# Minibinder against a DUF2188 domain-containing protein from Pseudomonas

The target is a DUF2188 domain-containing protein from Pseudomonas, shown here as a sequence that may be one domain of it.

Target sequence: MSGNYPFVVHYRLHGQAHSVEVESASEAFTPSQARTHVESLHTSVNSSDITDISVSAGQQGGPSEPGHKQAS

Starting minibinder: MSRKEIIKIIKKRIERLMREAAKMPDAIFERQVLNNLWDRLERLEKEEISEAEFQKIVAKFYYILRNVAEELERRRRRRLS

The two are predicted to dock like this:
């Protein structure tokens, strides 16, 4: 089953919230993989400074148009 | 061992893992991590940082590379005919 699955990794760095989009061929993107990715982006920081790692599903295509007039 | 020698060793390990990942169409995550490390490593070669900071970054590289190698090995085992 090939394909790219988008994910968003949420984390805190020195108490500040961050997020990054990641792609994987697997539907199951683990917190361990997420940490590895985030640490590869921040090699100068201590691992303990990266906290609250979580993963959510990403969107494959952001909103391309405002869409239609809607009731809300 | 000099910084240039250490960086050269790490570059060779990254290149080996990149060649392994290139044979696996589904190793997208591993290729992304390896590219991040390669880009950082090229900047590291030009940086003026303390020896202590350099060694911390090197240790981080080895830790991350070990994780990538383990992920590639898991993919290889799943693709075994």
């Amino acid at each position: 089953m090939s394909g790219n699955y988008p994910f968003v990794v949420h984390y805190r760095l020195h108490g500040q919230a961050h997020s990054v989009e990641v792609e994987s061929a697997s539907e199951a993107f683990t917190p361990s993989q997420a940490r590895t990715h985030v640490e590869s982006l921040h090699t100068s920081v201590n691992s303990s400074d990266i906290t609250d790692i979580s993963v959510s599903a990403g969107q494959q295509g952001g909103p391309s148009e405002p869409g239609h007039k809607q009731a809300s | 061992m000099s910084r240039k020698e250490i960086i050269k060793i790490i570059k060779k390990r990254i290149e080996r893992l990149m060649r392994e990942a290139a044979k696996m169409p589904d190793a997208i995550f591993e290729r992304q991590v390896l590219n991040n490390l390669w880009d950082r490593l090229e900047r590291l070669e030009k940086e003026e940082i303390s020896e202590a900071e350099f060694q911390k970054i090197v240790a981080k590289f080895y830790y991350i590379l070990r994780n990538v190698a383990e992920e590639l090995e898991r993919r290889r085992r799943r693709r075994l005919s």

Structures and effects alike were computed, not measured: each effect was judged by comparing how a structure prediction model scored the interfaces, and whether any design really binds is unknown.

## 1. Gln32Lys + Leu37His

The first reference was the starting design. Both changes fell on the binder's helix 2. Gln32 made only light contact with target Val22, Glu23 and His37, while Leu37 lay against target Ser40.

The pair was predicted to diminish binding greatly, and the reference stayed as it was. The model could not place the variant on the target with confidence, so there were no new contacts to read. Lysine's charge should suit nearby Glu23, so swapping greasy leucine for polar histidine may have been the costlier half, but the pair does not separate the two.

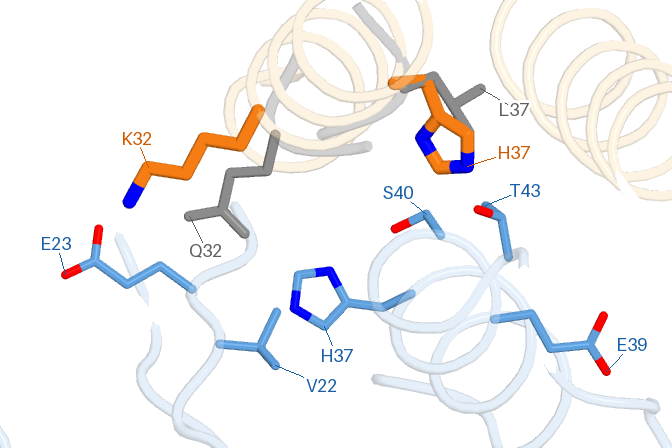
Gln32Lys + Leu37His laid onto the earlier design's pose, with the old side chains in gray, the new ones in orange and target residues, including Glu23, His37 and Ser40, in blue. Dashes in these pictures mark polar contacts in a single prediction; the text goes by what most predictions agree on, which may be fewer bonds.

## 2. Ile28Leu + Leu37Met

This trial paired two swaps of one hydrophobic residue for another, both on helix 2. In the reference, Ile28 rested on target Glu23 and Leu37 on target Ser40.

The double variant ranked far worse, and the reference did not change. Again the predicted complex was too uncertain for its contacts to be trusted. Both residues kept their hydrophobic character, so polarity does not account for the drop. Side-chain shape may matter here, though nothing shows which position was responsible.

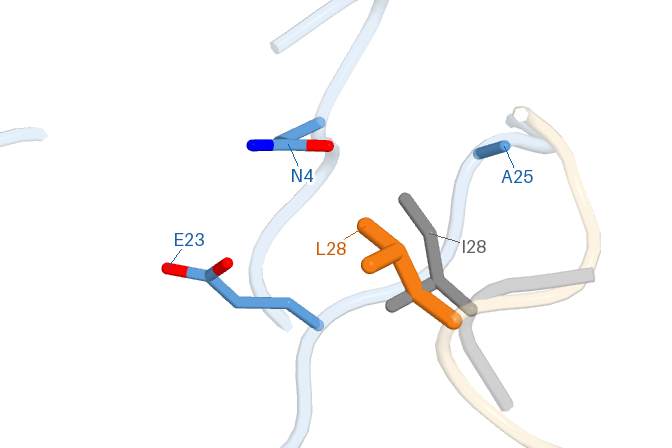
Close-up of Ile28Leu, with target Asn4, Glu23 and Ala25.

## 3. Arg40Asn

Arg40, further along helix 2, hydrogen-bonded to target Thr43 and Ser44 and also lay against Thr43. Asparagine is much shorter and carries no charge.

The change was predicted to boost binding by a large margin, and the design carrying Asn40 became the new reference. The Asn40 side chain hydrogen-bonded to the backbone of target Ser40 and kept its contact with Thr43. Elsewhere, binder Lys60 gained a hydrogen bond to the backbone of target His42. A likely reason is size: a short polar side chain may suit this spot better than a long charged one.

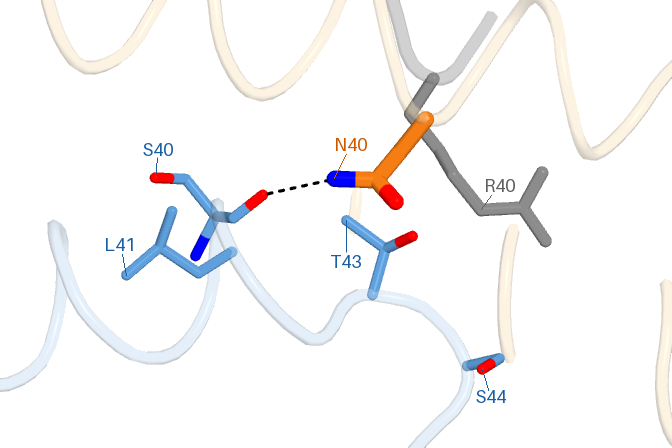
Close-up of Arg40Asn, with target Ser40, Leu41, Thr43 and Ser44.

## 4. Arg79Ala

Arg79 sits near the end of helix 3, in an arginine-rich tail. It had no steady contact with the target, so this change removed a large positive charge from outside the interface.

It was predicted to be tolerated, with binding essentially unchanged, and the reference stayed as it was. Ala79 made no steady contact either. With nothing touching the target before or after, a neutral result is what one would expect.

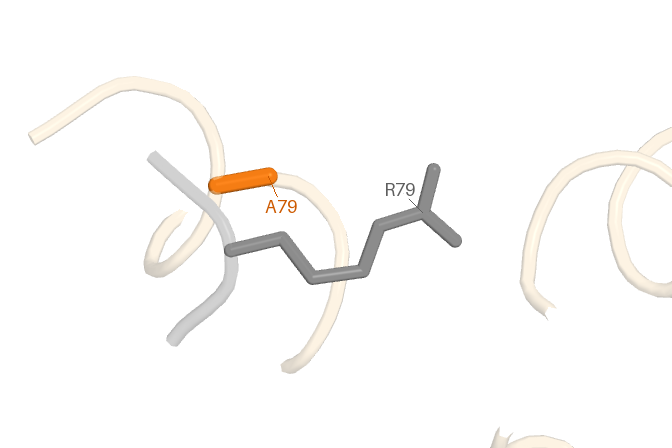
Close-up of Arg79Ala, where no target residue is close enough to be drawn.

## 5. Gln32His

Position 32 came up again, this time alone. In the current reference, the Gln32 side chain hydrogen-bonded to the backbone of target Glu23, which lies in a strand.

Histidine was predicted to diminish binding, so Gln32 was kept. His32 made only slight contact with target His37, and the bond to Glu23 was gone. Nearby, binder Phe29 picked up a contact with His37 while Ile28 lost its contact with target Ala25. The missing hydrogen bond is the simplest explanation, since histidine is also polar but did not replace it.

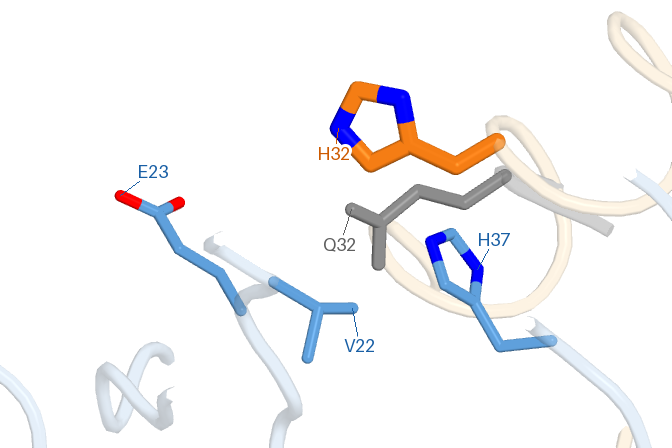
Close-up of Gln32His, with target Val22, Glu23 and His37.

## 6. Ile28Val

Ile28 touched target Asn4, Glu23 and Ala25, a patch formed by a loop and the edge of a strand. Valine is also hydrophobic and branched, but one carbon smaller.

The variant ranked level with the reference, which was left unchanged. Val28 still touched Asn4 and Glu23 but no longer reached Ala25, while binder Gln32 gained packing against Glu23. The position probably tolerated valine because its hydrophobic character and most of its contacts survived.

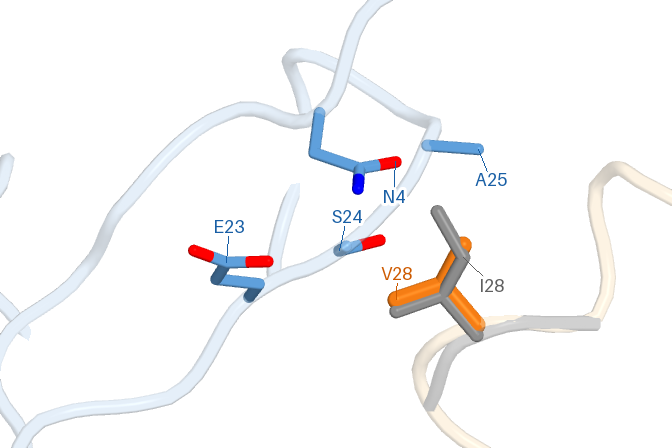
Close-up of Ile28Val, with target Asn4, Glu23, Ser24 and Ala25.

## 7. Gln32Tyr + Glu71Asn

One change put a large aromatic ring at position 32, whose glutamine hydrogen-bonded to the backbone of target Glu23. The other neutralized Glu71 on helix 3, which made only marginal contact with target Gln33.

Together they were predicted to be damaging, and neither was carried forward. Tyr32 lay against Glu23 and His37 but lost the hydrogen bond, and Asn71 had no steady contact. Binder Asn36 and Asn40 gained hydrogen bonds to target His37 and to the backbone of Leu41, while Lys60 lost its bond to the His42 backbone and Asn67 its bond to Thr36. The lost bonds may have outweighed the gains, but the two changes cannot be judged separately.

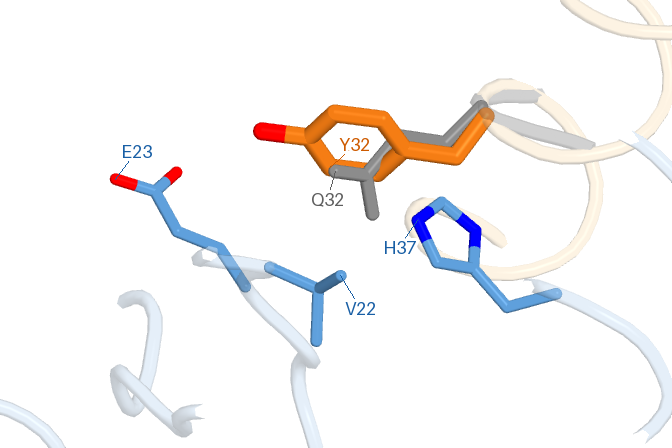
Close-up of Gln32Tyr, with target Val22, Glu23 and His37.

## 8. Phe29Asn

Binder Phe29, on helix 2, lay against target Phe29, Gln33 and Thr36. The change gave up a big aromatic ring for a small polar side chain.

Asparagine was predicted to be advantageous, and the reference now carried both Asn29 and Asn40. Asn29 kept contact with target Phe29 and formed a hydrogen bond to target His37. Binder Val33 moved from Thr36 to contacts with His37 and Ser40. The gain may reflect a better match in polarity, since the target offers a polar histidine here.

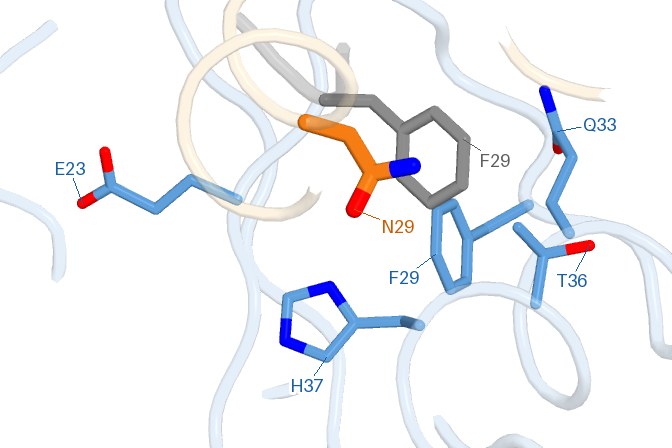
Close-up of Phe29Asn, with target Glu23, Phe29, Gln33, Thr36 and His37.

## 9. Asn29Val + Phe61Asn

This pair made position 29 hydrophobic again and took an aromatic ring out of helix 3. Asn29 touched target Phe29 and hydrogen-bonded to His37; binder Phe61 sat against target Thr43.

The variant ranked far worse, so the reference held. Val29 touched target Ser24 and Phe29 without the bond to His37, and Asn61 had little left of its contact with Thr43. Binder Asn40 exchanged its packing on Thr43 for a hydrogen bond to it, and Lys60 lost its bond to the His42 backbone. Valine cannot form asparagine's side-chain hydrogen bond and asparagine is smaller than phenylalanine, so either change could have contributed.

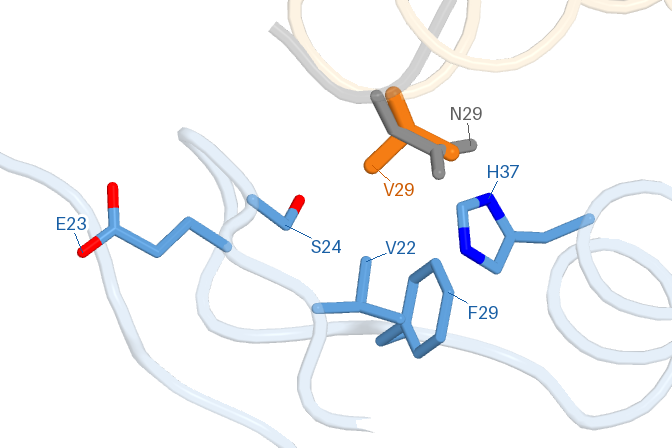
Close-up of Asn29Val, with target Val22, Glu23, Ser24, Phe29 and His37.

## 10. Asn36Gln

Asn36, in the middle of helix 2, hydrogen-bonded to target Ser40 and lay against Ser40 and Leu41. Glutamine has the same amide group on a side chain one carbon longer.

That small extension was predicted to diminish binding, and Asn36 stayed. Gln36 still rested against Ser40 and Leu41, but its hydrogen bond to Ser40 was lost. Because the chemistry was otherwise the same, the extra length is the likely cause.

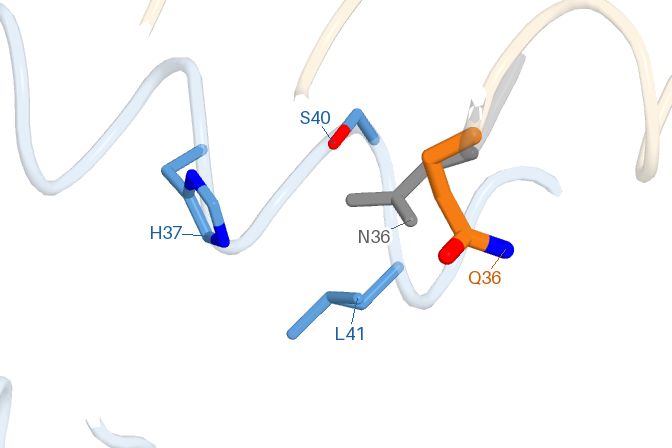
Close-up of Asn36Gln, with target His37, Ser40 and Leu41.

## 11. Ile28Gln

Here the hydrophobic side chain at position 28, in contact with target Asn4, Glu23 and Ala25, was exchanged for a polar one.

The change ranked worse than the reference, and Ile28 was retained. Gln28 came near Gly3, Asn4, Glu23, Ser24 and Ala25, but only loosely, and formed no hydrogen bond. Valine had been tolerated at this position, so the loss probably came from giving up hydrophobic packing with nothing gained in return.

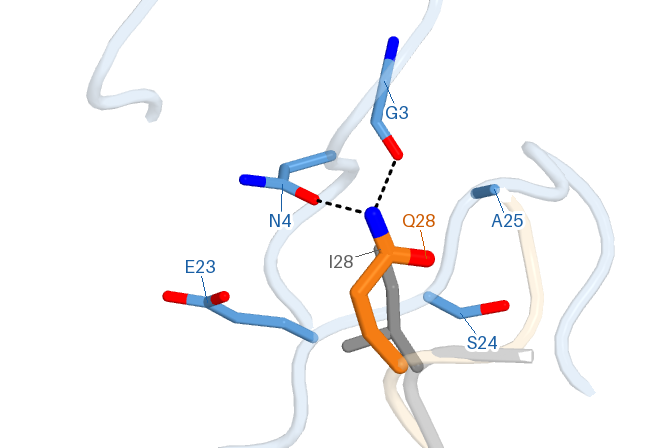
Close-up of Ile28Gln, with target Gly3, Asn4, Glu23, Ser24 and Ala25.

## 12. Leu37Met + Lys60Asp

Leu37 rested on target Ser40. Lys60, on helix 3, did far more: it formed a salt bridge with target Glu39, hydrogen-bonded to the backbone of His42 and Val45, and lay against Thr43. The second change reversed its charge.

The pair was predicted to be severely damaging, and the reference was kept. No trustworthy placement on the target came out, so the new contacts are unknown. An aspartate facing Glu39 would set two negative charges against each other, a plausible cause. Still, Leu37Met was also part of the failed pair in trial 2, so its share remains open.

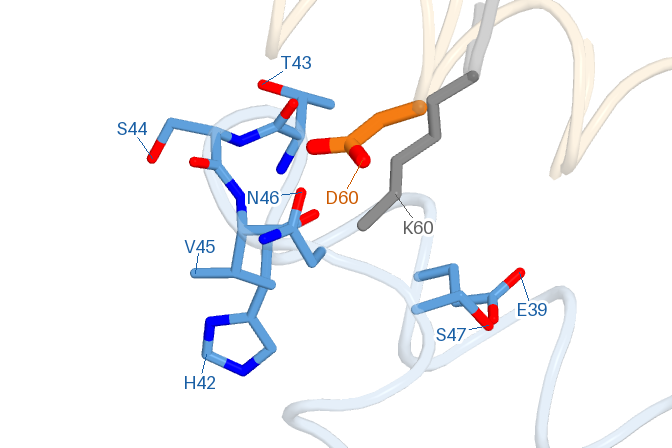
Close-up of Lys60Asp, with target Glu39, His42, Thr43, Ser44, Val45, Asn46 and Ser47.

## 13. Asn36Gly

Position 36 returned, now with its side chain removed altogether. Asn36 was still bonded to target Ser40 and in contact with Ser40 and Leu41.

Glycine was predicted to diminish binding greatly, and Asn36 remained in place. Gly36 kept only a faint contact with Ser40, although binder Lys60 gained packing against target Glu39. Glutamine had lost the hydrogen bond but kept the packing; glycine lost nearly everything, which may be why the predicted drop was larger.

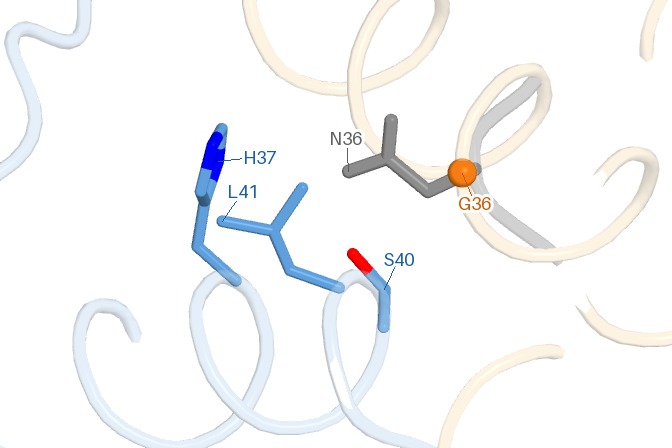
Close-up of Asn36Gly, with target His37, Ser40 and Leu41.

## 14. Lys56Arg + Arg79Ala

Lys56, on helix 3, made only slight contact with target Asn46. Arg79 had no steady contact with the target.

The pair was predicted to boost binding and became the new reference, which now carried Asn29, Asn40, Arg56 and Ala79. Arg56 hydrogen-bonded to the backbone of target Ser44 and to Asn46, and lay against Asn46; Ala79 touched nothing steadily. Arginine can form more hydrogen bonds than lysine, so Arg56 is the likelier source of the gain. Arg79Ala had been neutral alone, though on an earlier reference, and Lys56Arg was not tried alone.

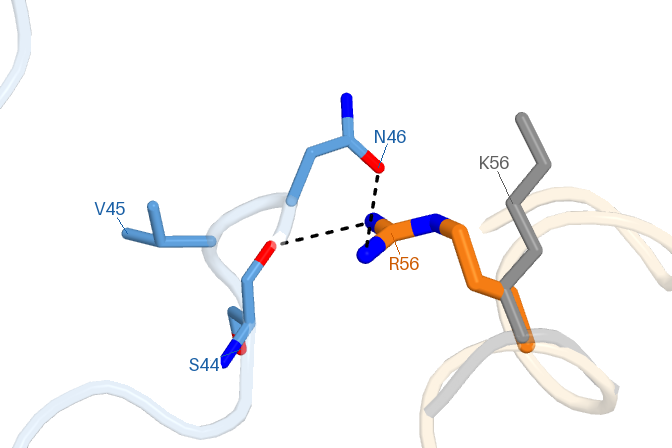
Close-up of Lys56Arg, with target Ser44, Val45 and Asn46.

## 15. Asn40Ile

This change took the polar group away from position 40, where the Asn40 side chain hydrogen-bonded to the backbone of target Ser40 and touched Thr43.

Isoleucine was predicted to be highly damaging, so Asn40 stayed. Ile40 kept the contact with Thr43 but could not form the hydrogen bond. That points to polarity, not mere contact, as the probable need at this position.

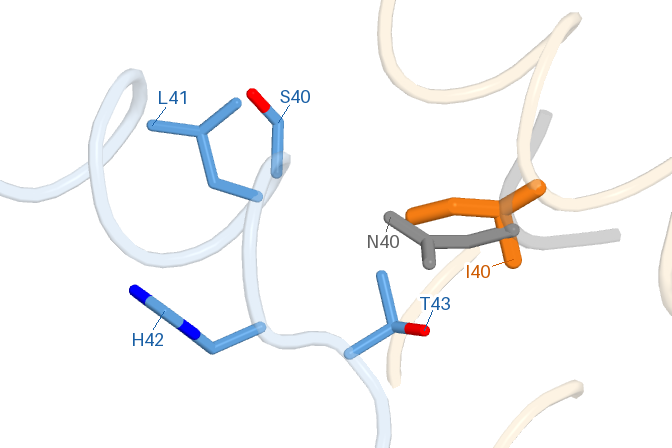
Close-up of Asn40Ile, with target Ser40, Leu41, His42 and Thr43.

## 16. Asn29Leu + Val33Ile

Two helix 2 neighbors changed together. Asn29 touched target Phe29 and hydrogen-bonded to His37; Val33 lay against His37 and Ser40.

The double variant ranked worse, leaving the reference as it was. Leu29 spread over target Phe29, Gln33 and His37 but had no hydrogen bond, and Ile33 kept His37 while losing Ser40. The wider hydrophobic contact apparently did not make up for what was lost, though the pair leaves each residue's share unknown.

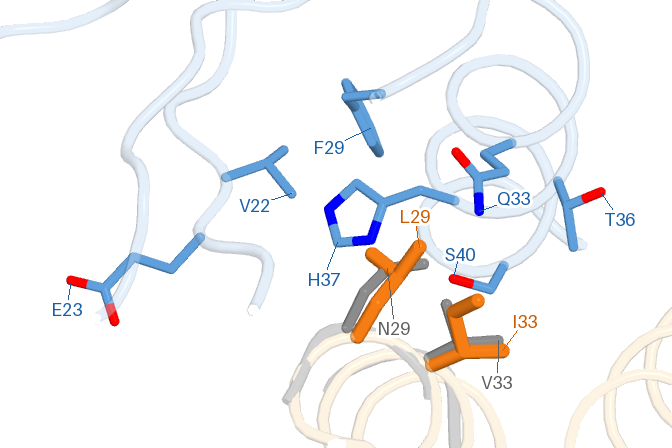
Close-up of Asn29Leu + Val33Ile, with target Val22, Glu23, Phe29, Gln33, Thr36, His37 and Ser40.

## 17. Asn67Phe

Asn67, on helix 3, hydrogen-bonded to target Thr36. Phenylalanine replaced that small polar group with a large aromatic ring.

Predicted binding was practically unchanged, and the reference kept Asn67. Phe67 lay against target Ser32, Gln33 and Thr36, and binder Ile64 gained contact with Thr36. In exchange, the bond to Thr36 disappeared, as did the one from Lys60 to the His42 backbone. The added packing may simply have balanced the lost hydrogen bonds.

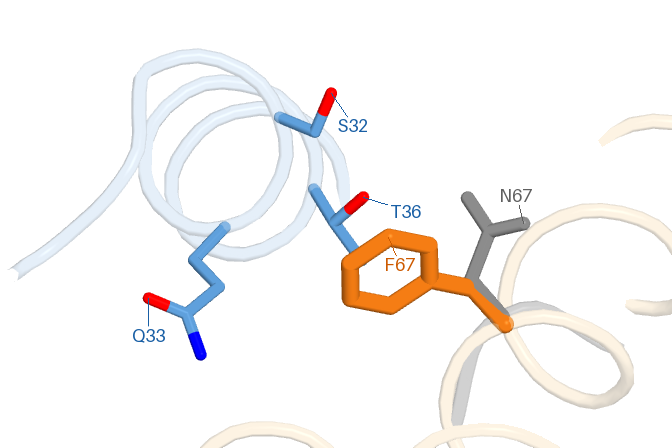
Close-up of Asn67Phe, with target Ser32, Gln33 and Thr36.

## 18. Ile57Tyr

Ile57, on helix 3, lay against target Ser44. Tyrosine is larger, aromatic and able to form hydrogen bonds.

It was predicted to diminish binding strongly, and Ile57 was kept. Tyr57 touched both Thr43 and Ser44 but formed no hydrogen bond, and Lys60 lost its bond to the His42 backbone. That loss had also appeared with Phe67, at no predicted cost, so it hardly explains so large a drop. The bulk of the ring may be the problem, but the contacts do not show it.

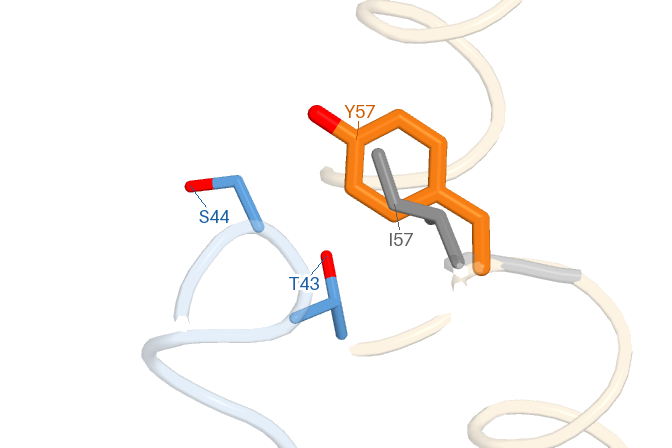
Close-up of Ile57Tyr, with target Thr43 and Ser44.

## 19. Lys8Glu

Lys8 is on helix 1, away from the interface, and had no steady contact with the target. The change reversed its charge.

It was predicted to be tolerated, making no real difference, and the reference was not replaced. Glu8 had no steady contact either, in keeping with a position that takes no direct part in the interface.

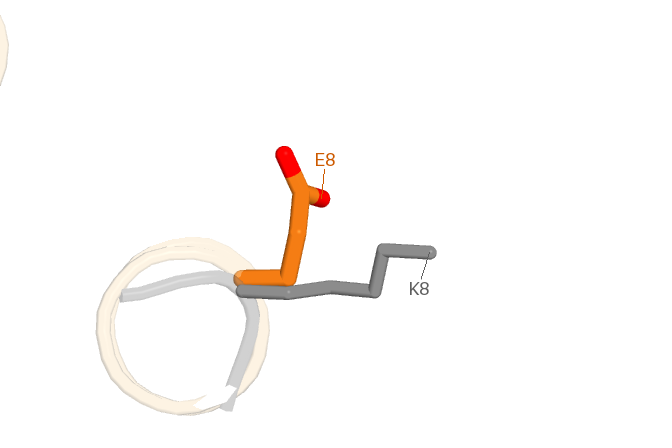
Close-up of Lys8Glu, where no target residue is close enough to be drawn.

## The overall best

The best design was the reference set in trial 14, with Phe29Asn, Arg40Asn, Lys56Arg and Arg79Ala. It ranked far better than the starting design, and its interface was predicted with confidence.

Final sequence: MSRKEIIKIIKKRIERLMREAAKMPDAINERQVLNNLWDNLERLEKEEISEAEFQRIVAKFYYILRNVAEELERRRRRALS

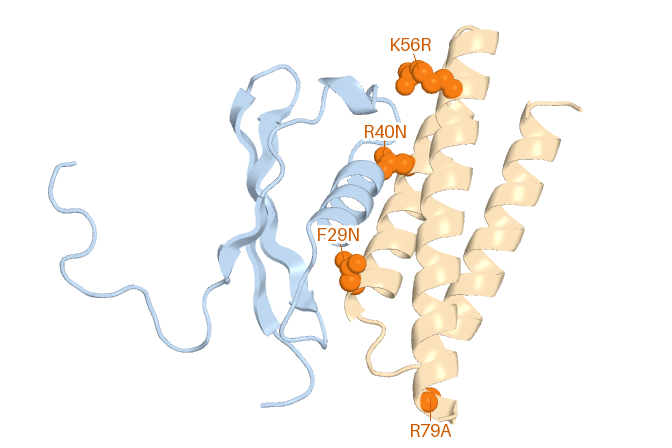
The whole final complex, with the target in pale blue, the binder in pale orange and the side chains that differ from the start as orange spheres.

## What this target wants from a binder

The predictions favor a binder that lays helices 2 and 3 across the target's polar helical surface and the loop after it, matching hydrogen bonds closely and keeping a few hydrophobic contacts.

On helix 2, positions 29, 36 and 40 favor asparagine. At 40, both arginine and isoleucine ranked far below it. At 36, even one extra carbon was unfavorable, and losing the side chain was much worse. At 29, asparagine beat phenylalanine, while valine and leucine lost only in pairs, so the case against them is weaker. Position 32 favors glutamine, which can bond to the Glu23 backbone; histidine ranked worse alone, lysine and tyrosine in pairs. Position 28 wants a branched hydrophobic residue, isoleucine or valine, not glutamine.

On helix 3, Lys60 suits the negative charge of target Glu39, and an acidic residue there is best avoided, although aspartate was tried only alongside Leu37Met. Arginine at 56 probably helps by reaching Ser44 and Asn46. Isoleucine is favored over tyrosine at 57, while 67 accepts asparagine or phenylalanine.

Leu37 and Phe61 are best kept, with some doubt: every pair that altered either one ranked far worse, but neither was changed alone. Positions 8 and 79 lie outside the interface and appear free to vary.